# Reshaping a minibinder against a carboxymuconolactone decarboxylase family protein

The binder covers a surface of helices and connecting loops on its target, a carboxymuconolactone decarboxylase family protein from Actinomycetes. This surface mixes charged side chains and exposed backbone with small alanines and aromatic rings.

Target sequence: MQPRMTKPYSHVPDSYRALSELERSTRDDTALTHRVQELVRLRASQINGCGFCVDMHSHDALAAGESTERLLAVAAWREAPYFTREERAALALTESMTRLADRPDPVPDQVWDDAAAVFDERALALLVTTIATINAWNRINVATRQLAGSHRRGAATAV

Starting binder sequence: HNLTRKEANERLDALTARRAPAYAIFDTLVERLQEVKRQLAAGIDPERKRREIAELRRQAREVRRFLAPLDDAYFITHMAHQ

Predicted starting complex, target first:
Amino acid sequence: MQPRMTKPYSHVPDSYRALSELERSTRDDTALTHRVQELVRLRASQINGCGFCVDMHSHDALAAGESTERLLAVAAWREAPYFTREERAALALTESMTRLADRPDPVPDQVWDDAAAVFDERALALLVTTIATINAWNRINVATRQLAGSHRRGAATAV
Amino acid sequence: HNLTRKEANERLDALTARRAPAYAIFDTLVERLQEVKRQLAAGIDPERKRREIAELRRQAREVRRFLAPLDDAYFITHMAHQ
């Protein structure tokens, strides 16, 4: 299976650089843990069906010390005992912001209020930005059909 | 210069071994920072808490400085083998 577009960054390098700098700014900010940000990135990627992003962020989270139990449970986090109140609020906001078109009230007041109860306004701004940024990457990678895991173990072209 | 699949996996593993402990330190610092910010908002020892916040921010930024080139190397290795 091949991507729909190889090296999309080579065609619009200024745009990719700008999006990469936005992503870097969210990783550099101390208002959220890396662990919370990776849960957010993984959940949005699962909802958007971005296999490349799911592979990347699940492995990045494992590399940062995340547990397999928590990662396997992210897709069904409401039914799992592994997530803090803060993490659950972040995951709920992630789902609402990723599924904007699915409902007439795309980010319900309760979802926002639950997040505002555990994150200060600066952390909330970062959380929203992190969610928006991964959604942008998801759309690019899904549209260009970037393949999960092809670069690590299953890539026949690596040799 | 193209890496073999084995060489790329070895590089990614080596980068992971350095990145994982640093991210654990970063998250510990951020969690402590958030707790100290809550204590400051509650009026607990405000001058000491302000100093502690400044120091925790400095330490977290130092860890990010360590991580930034490792993140770049990881993503470049990842991208080169799509």

The binder has 82 residues and meets the target with two helices. On the first, R19 and K37 form salt bridges with target D60 and D120, while Y23 and D27 lie against target H34. On the second, R64 and D72 pair with target D28 and R24, and H78 and M79 rest on target H151 and Y9.

All structures and all shifts in binding described here are computed predictions, unchecked by experiment. Each trial is compared with the baseline, the best design up to that point.

## Trial 1: L12F/K37I

The pair L12F/K37I is strongly disfavored by the calculation. In the starting binder's first helix, L12 grazes target R152 and K37 pairs with target D120, but the variant cannot be placed reliably on the target. Phenylalanine adds bulk and isoleucine removes a charge, and either or both could be responsible.

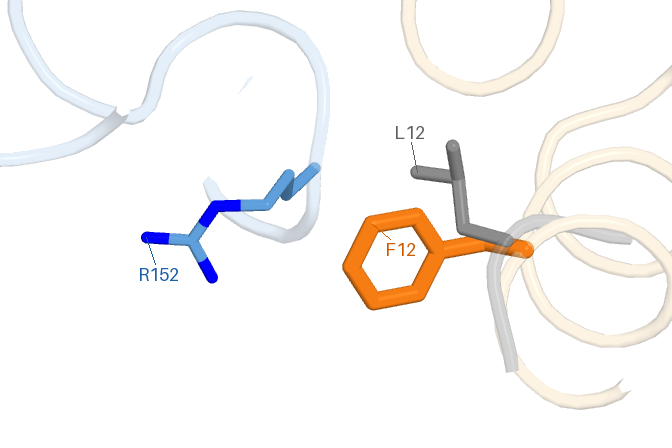
Binder L12F near target R152, with the old side chain gray, the new one orange and the target residue blue. Only one of the repeated predictions is pictured each time, with dashes for its possible hydrogen bonds; only those that persist from model to model count as bonds in the text.

## Trial 2: A20N

With A20N, the design is far less likely to bind, by the model. Binder A20, on the first helix, lightly touches target A63, A64 and G65. No dependable complex emerges with asparagine, which may be too large and polar for such a close approach.

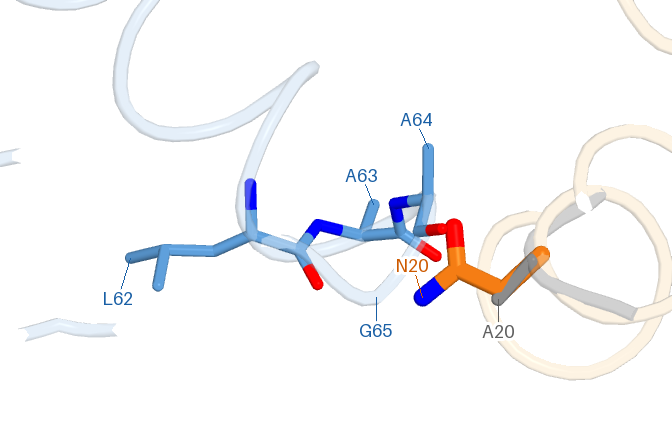
Binder A20N beside target L62, A63, A64 and G65.

## Trial 3: D72Y

The calculation heavily disfavors D72Y. Tyrosine cannot reproduce the salt bridge from the binder's second helix to target R24, and the variant's placement is uncertain. The cost could come from the lost charge or from accommodating a large ring.

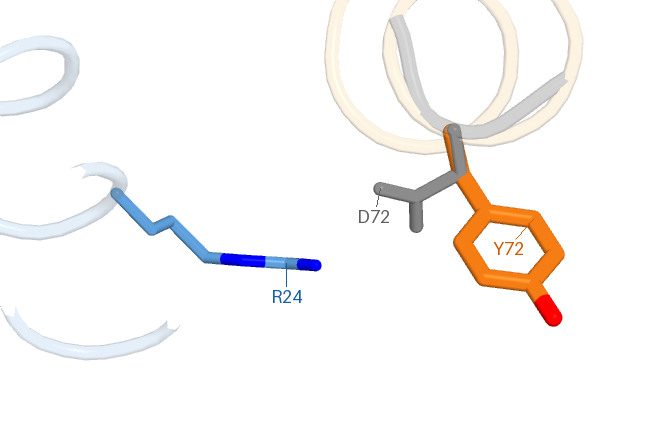
Binder D72Y with target R24.

## Trial 4: Y23L

Y23L makes binding much less likely in the model. Binder Y23 reaches from the first helix to target H34 and A64, whereas the leucine variant finds no convincing fit. Leucine is hydrophobic too, so the site probably needs the reach, flat ring or hydroxyl of tyrosine.

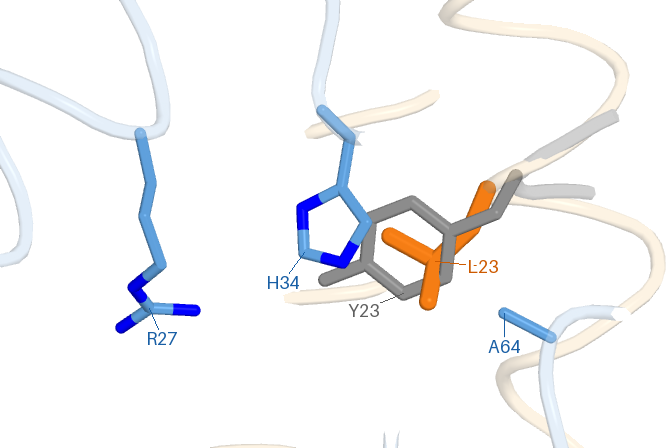
Binder Y23L among target R27, H34 and A64.

## Trial 5: H78F

H78F is strongly disfavored by the calculation. Binder H78, late in the second helix, leans on target H151, and the variant gives no trustworthy arrangement to compare. Phenylalanine keeps a ring but lacks its nitrogens, suggesting that histidine's polarity or smaller size matters.

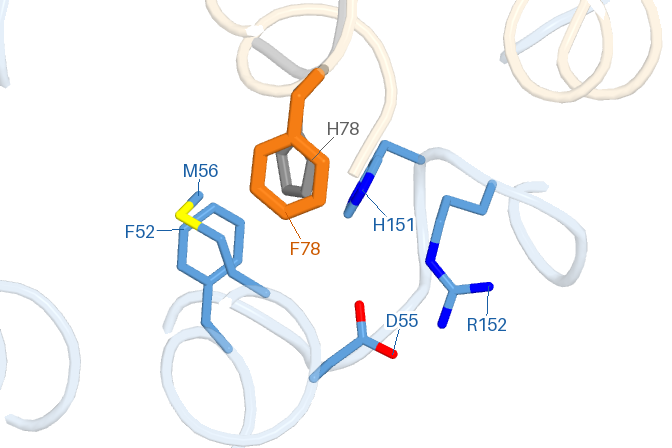
Binder H78F with target F52, D55, M56, H151 and R152.

## Trial 6: N2H

N2H leaves predicted binding about the same. Neither residue makes a lasting target contact from the binder's opening loop. A hydrogen bond appears elsewhere, between binder Y74 and target D60, without evident benefit, and the substitution is not kept.

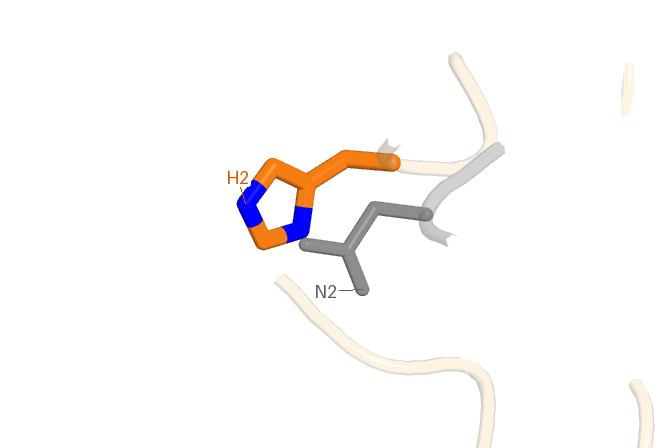
Binder N2H, with no target residue close enough to draw.

## Trial 7: H81N

The calculation neither favors nor disfavors H81N. At the end of the binder's second helix, histidine brushes target A155, and asparagine brushes target S150 and H151. The binder shifts and its D72 loses the salt bridge to target R24, which suggests that losing this bridge alone does not explain D72Y. The starting design remains the baseline.

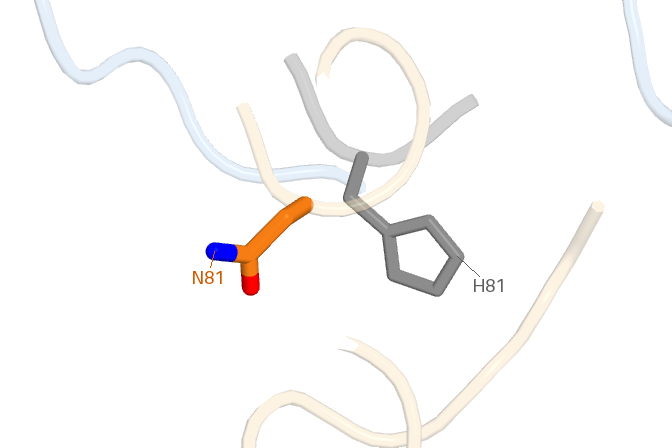
Binder H81N, with no target residue within drawing range.

## Trial 8: I25E

I25E is favored by the calculation and becomes the baseline. Neither side chain at this first-helix position holds a target contact, but the binder settles differently. Its L12 now meets target H151, M79 meets target Y16, and Q82 hydrogen-bonds to target N141.

In exchange, binder V30 leaves target L32, K37 loses its bridge to target D120, and R64 loses its hydrogen bond to the backbone of target R27. Glutamate may suit an exposed position better than isoleucine, but the contacts do not show why the binder moves.

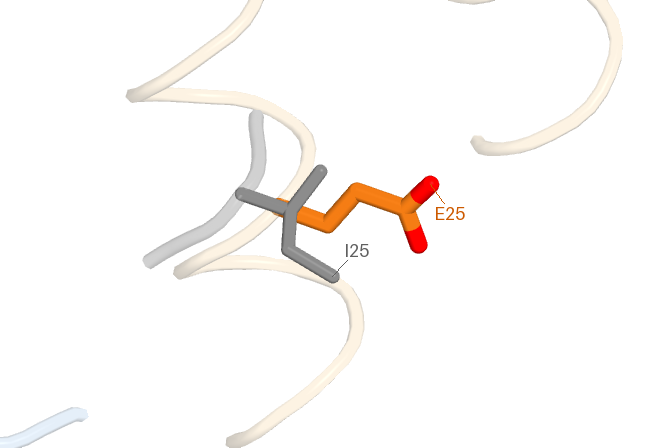
Binder I25E, with no target residue near enough to show.

## Trial 9: H78F

On the baseline carrying I25E, H78F is less likely to bind, by the model. Here binder H78 nestles against target F52, M56 and H151. Phenylalanine lies against target D55 instead, and binder L12 loses target H151. A nonpolar ring beside a carboxylate seems a poor exchange, and histidine is preferred in both backgrounds.

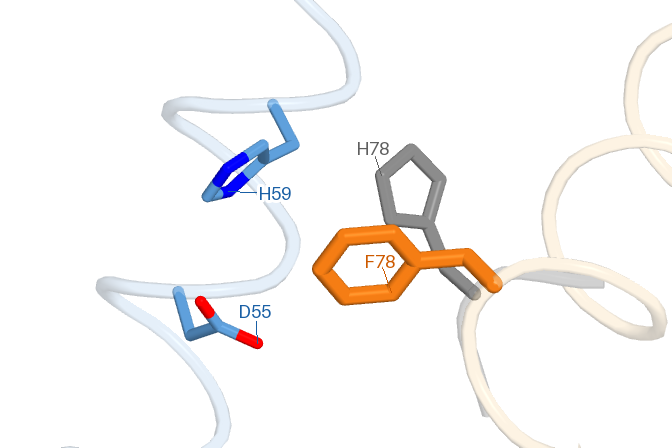
Binder H78F with target D55 and H59.

## Trial 10: A68E

A68E is sharply disfavored by the calculation. Binder A68, on the second helix, only skims target R24. Glutamate might be expected to pair with that arginine, yet no reliable complex results. The contacts leave this unexplained, though repulsion from binder D72, one turn away, is possible.

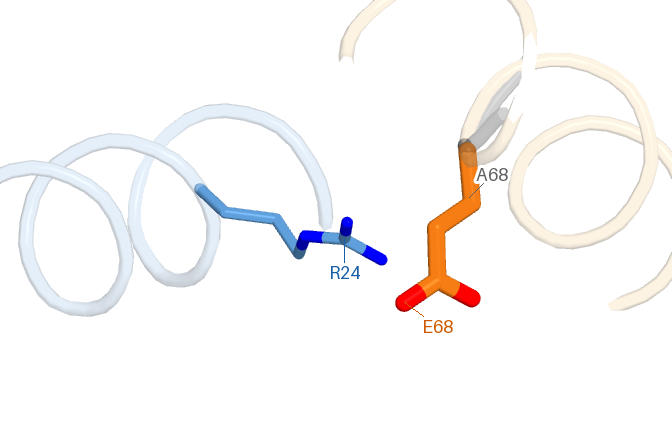
Binder A68E near target R24.

## Trial 11: R5P

By the model, R5P is more likely to bind, and it joins I25E in the baseline. A faint contact with target S150 gives way to an equally faint one with target H151, which explains little. Proline is often tolerated near the start of a helix and may steady the binder's first helix here.

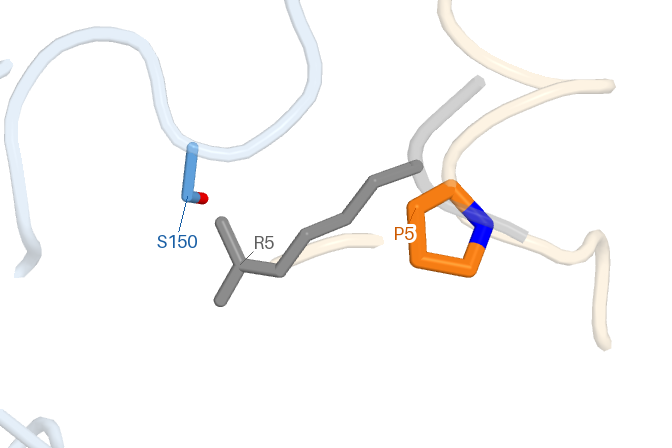
Binder R5P near target S150.

## Trial 12: R19E

The calculation strongly disfavors R19E. On the binder's first helix, arginine forms a salt bridge with target D60, while glutamate only rests against target A63. The binder shifts, gaining contacts from its V30, A60 and F75 to target L32, T30 and E23, respectively. Meanwhile binder N9 loses target H151 and R152, and L12 loses target H151. Turning attraction to target D60 into repulsion is the likely cause.

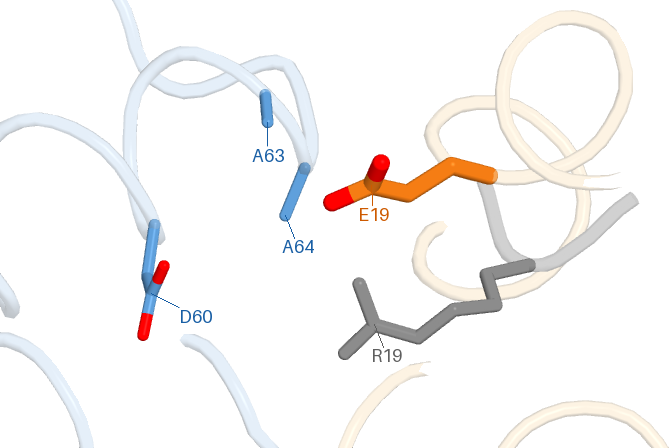
Binder R19E with target D60, A63 and A64.

## Trial 13: A20N/Q82W

Together, A20N/Q82W make the design far less likely to bind, by the model. Binder position 20 moves from target A63 to A64. The binder's terminal Q82 lies against target F52 and Q146, hydrogen-bonds to N141 and shares a backbone hydrogen bond with K7, whereas tryptophan holds no lasting contact.

Binder R19 also loses target D60, and binder N9 loses target H151 and R152. A20N was already disfavored alone in the starting design, so the share due to Q82W is unknown.

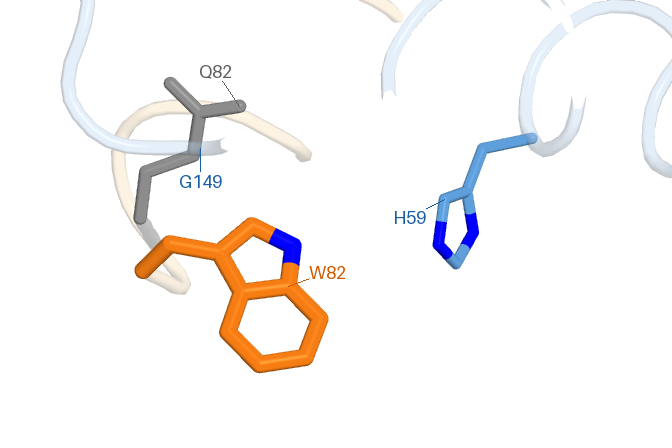
Binder Q82W with target H59 and G149.

## Trial 14: N9S/T16S

The calculation favors N9S/T16S, and both first-helix substitutions enter the baseline. Binder N9 lies along target H151, R152 and R153 and hydrogen-bonds to the backbone of R153, while serine merely grazes these residues. T16S likewise lightens the contact with target A63. Smaller side chains may let the rest of the binder seat better, but neither substitution can be credited separately.

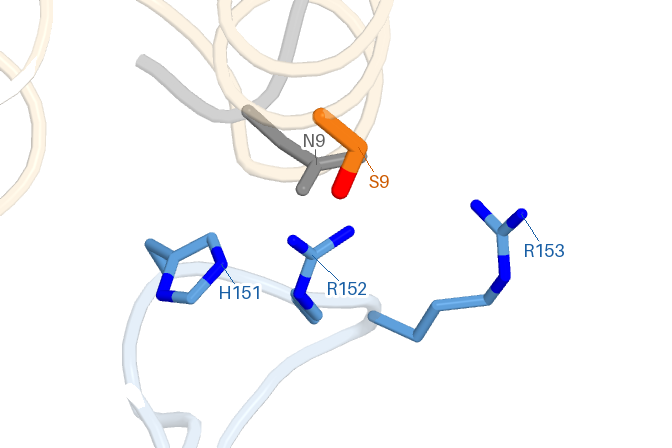
Binder N9S beside target H151, R152 and R153.

## Trial 15: D27Q/A80V

D27Q/A80V is much less likely to bind, by the model, and is not kept. On the binder's first helix, glutamine retains aspartate's contact with target T33 and its hydrogen bonds to the backbone of H34 and R35, but no longer fits against H34. On the second, A80's backbone hydrogen bond to target K7 gives way to a valine contact with target Y9. Binder Y23 also loses a hydrogen bond to target R27. Either substitution could be disturbing a close polar fit.

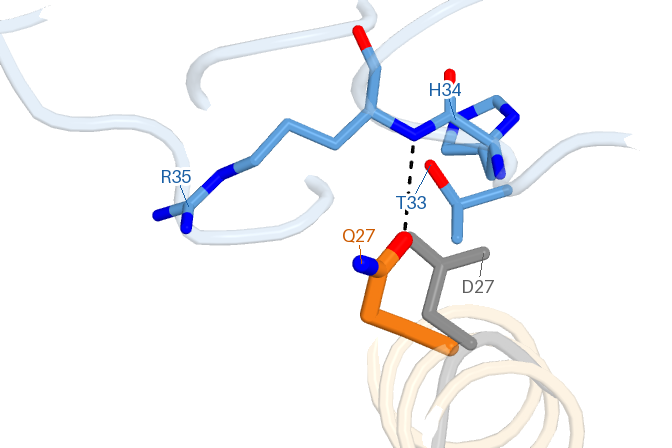
Binder D27Q with target T33, H34 and R35.

## The resulting design: R5P/N9S/T16S/I25E

The best design overall comes from trial 14 and is strongly favored by the calculation over the start. Its interface is predicted with confidence, and the binder V30, K37 and R64 contacts lost in trial 8 are present again.

Final binder sequence: HNLTPKEASERLDALSARRAPAYAEFDTLVERLQEVKRQLAAGIDPERKRREIAELRRQAREVRRFLAPLDDAYFITHMAHQ

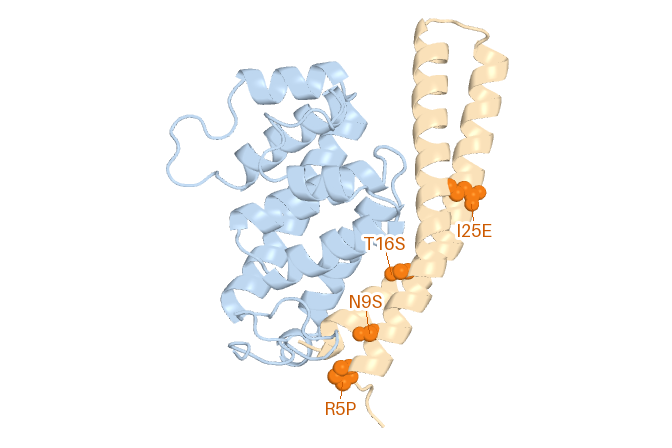
The final complex, with the target pale blue, the binder pale orange and the side chains changed by R5P/N9S/T16S/I25E as orange spheres.

## What this target wants from a binder

On the binder's first helix, the predictions favor a positive charge at 19 for target D60, a small alanine at 20 against target A63 and A64, and tyrosine at 23 for target H34 and R27. Binder D27 holds the backbone of target H34 and R35, and K37 pairs with target D120, although neither was changed alone. Binder F26 and V30, both untested, cover the loop around target T30.

On the second helix, the predictions favor histidine at 78 against target F52 and M56. The modelled interface also uses binder R64 to pair with target D28, F75 to cover target R27 and M56, and M79 to meet target Y9 and Y16. The binder ends in hydrogen bonds to target K7, S150 and N141.

The favored substitutions lie outside these anchors: proline at binder position 5, serines at 9 and 16 together, and glutamate at 25. The predictions argue against reversing the charge at 19, enlarging 20 to asparagine, placing glutamate at 68 or tyrosine at 72, and replacing the polar rings at 23 and 78 with purely hydrophobic side chains.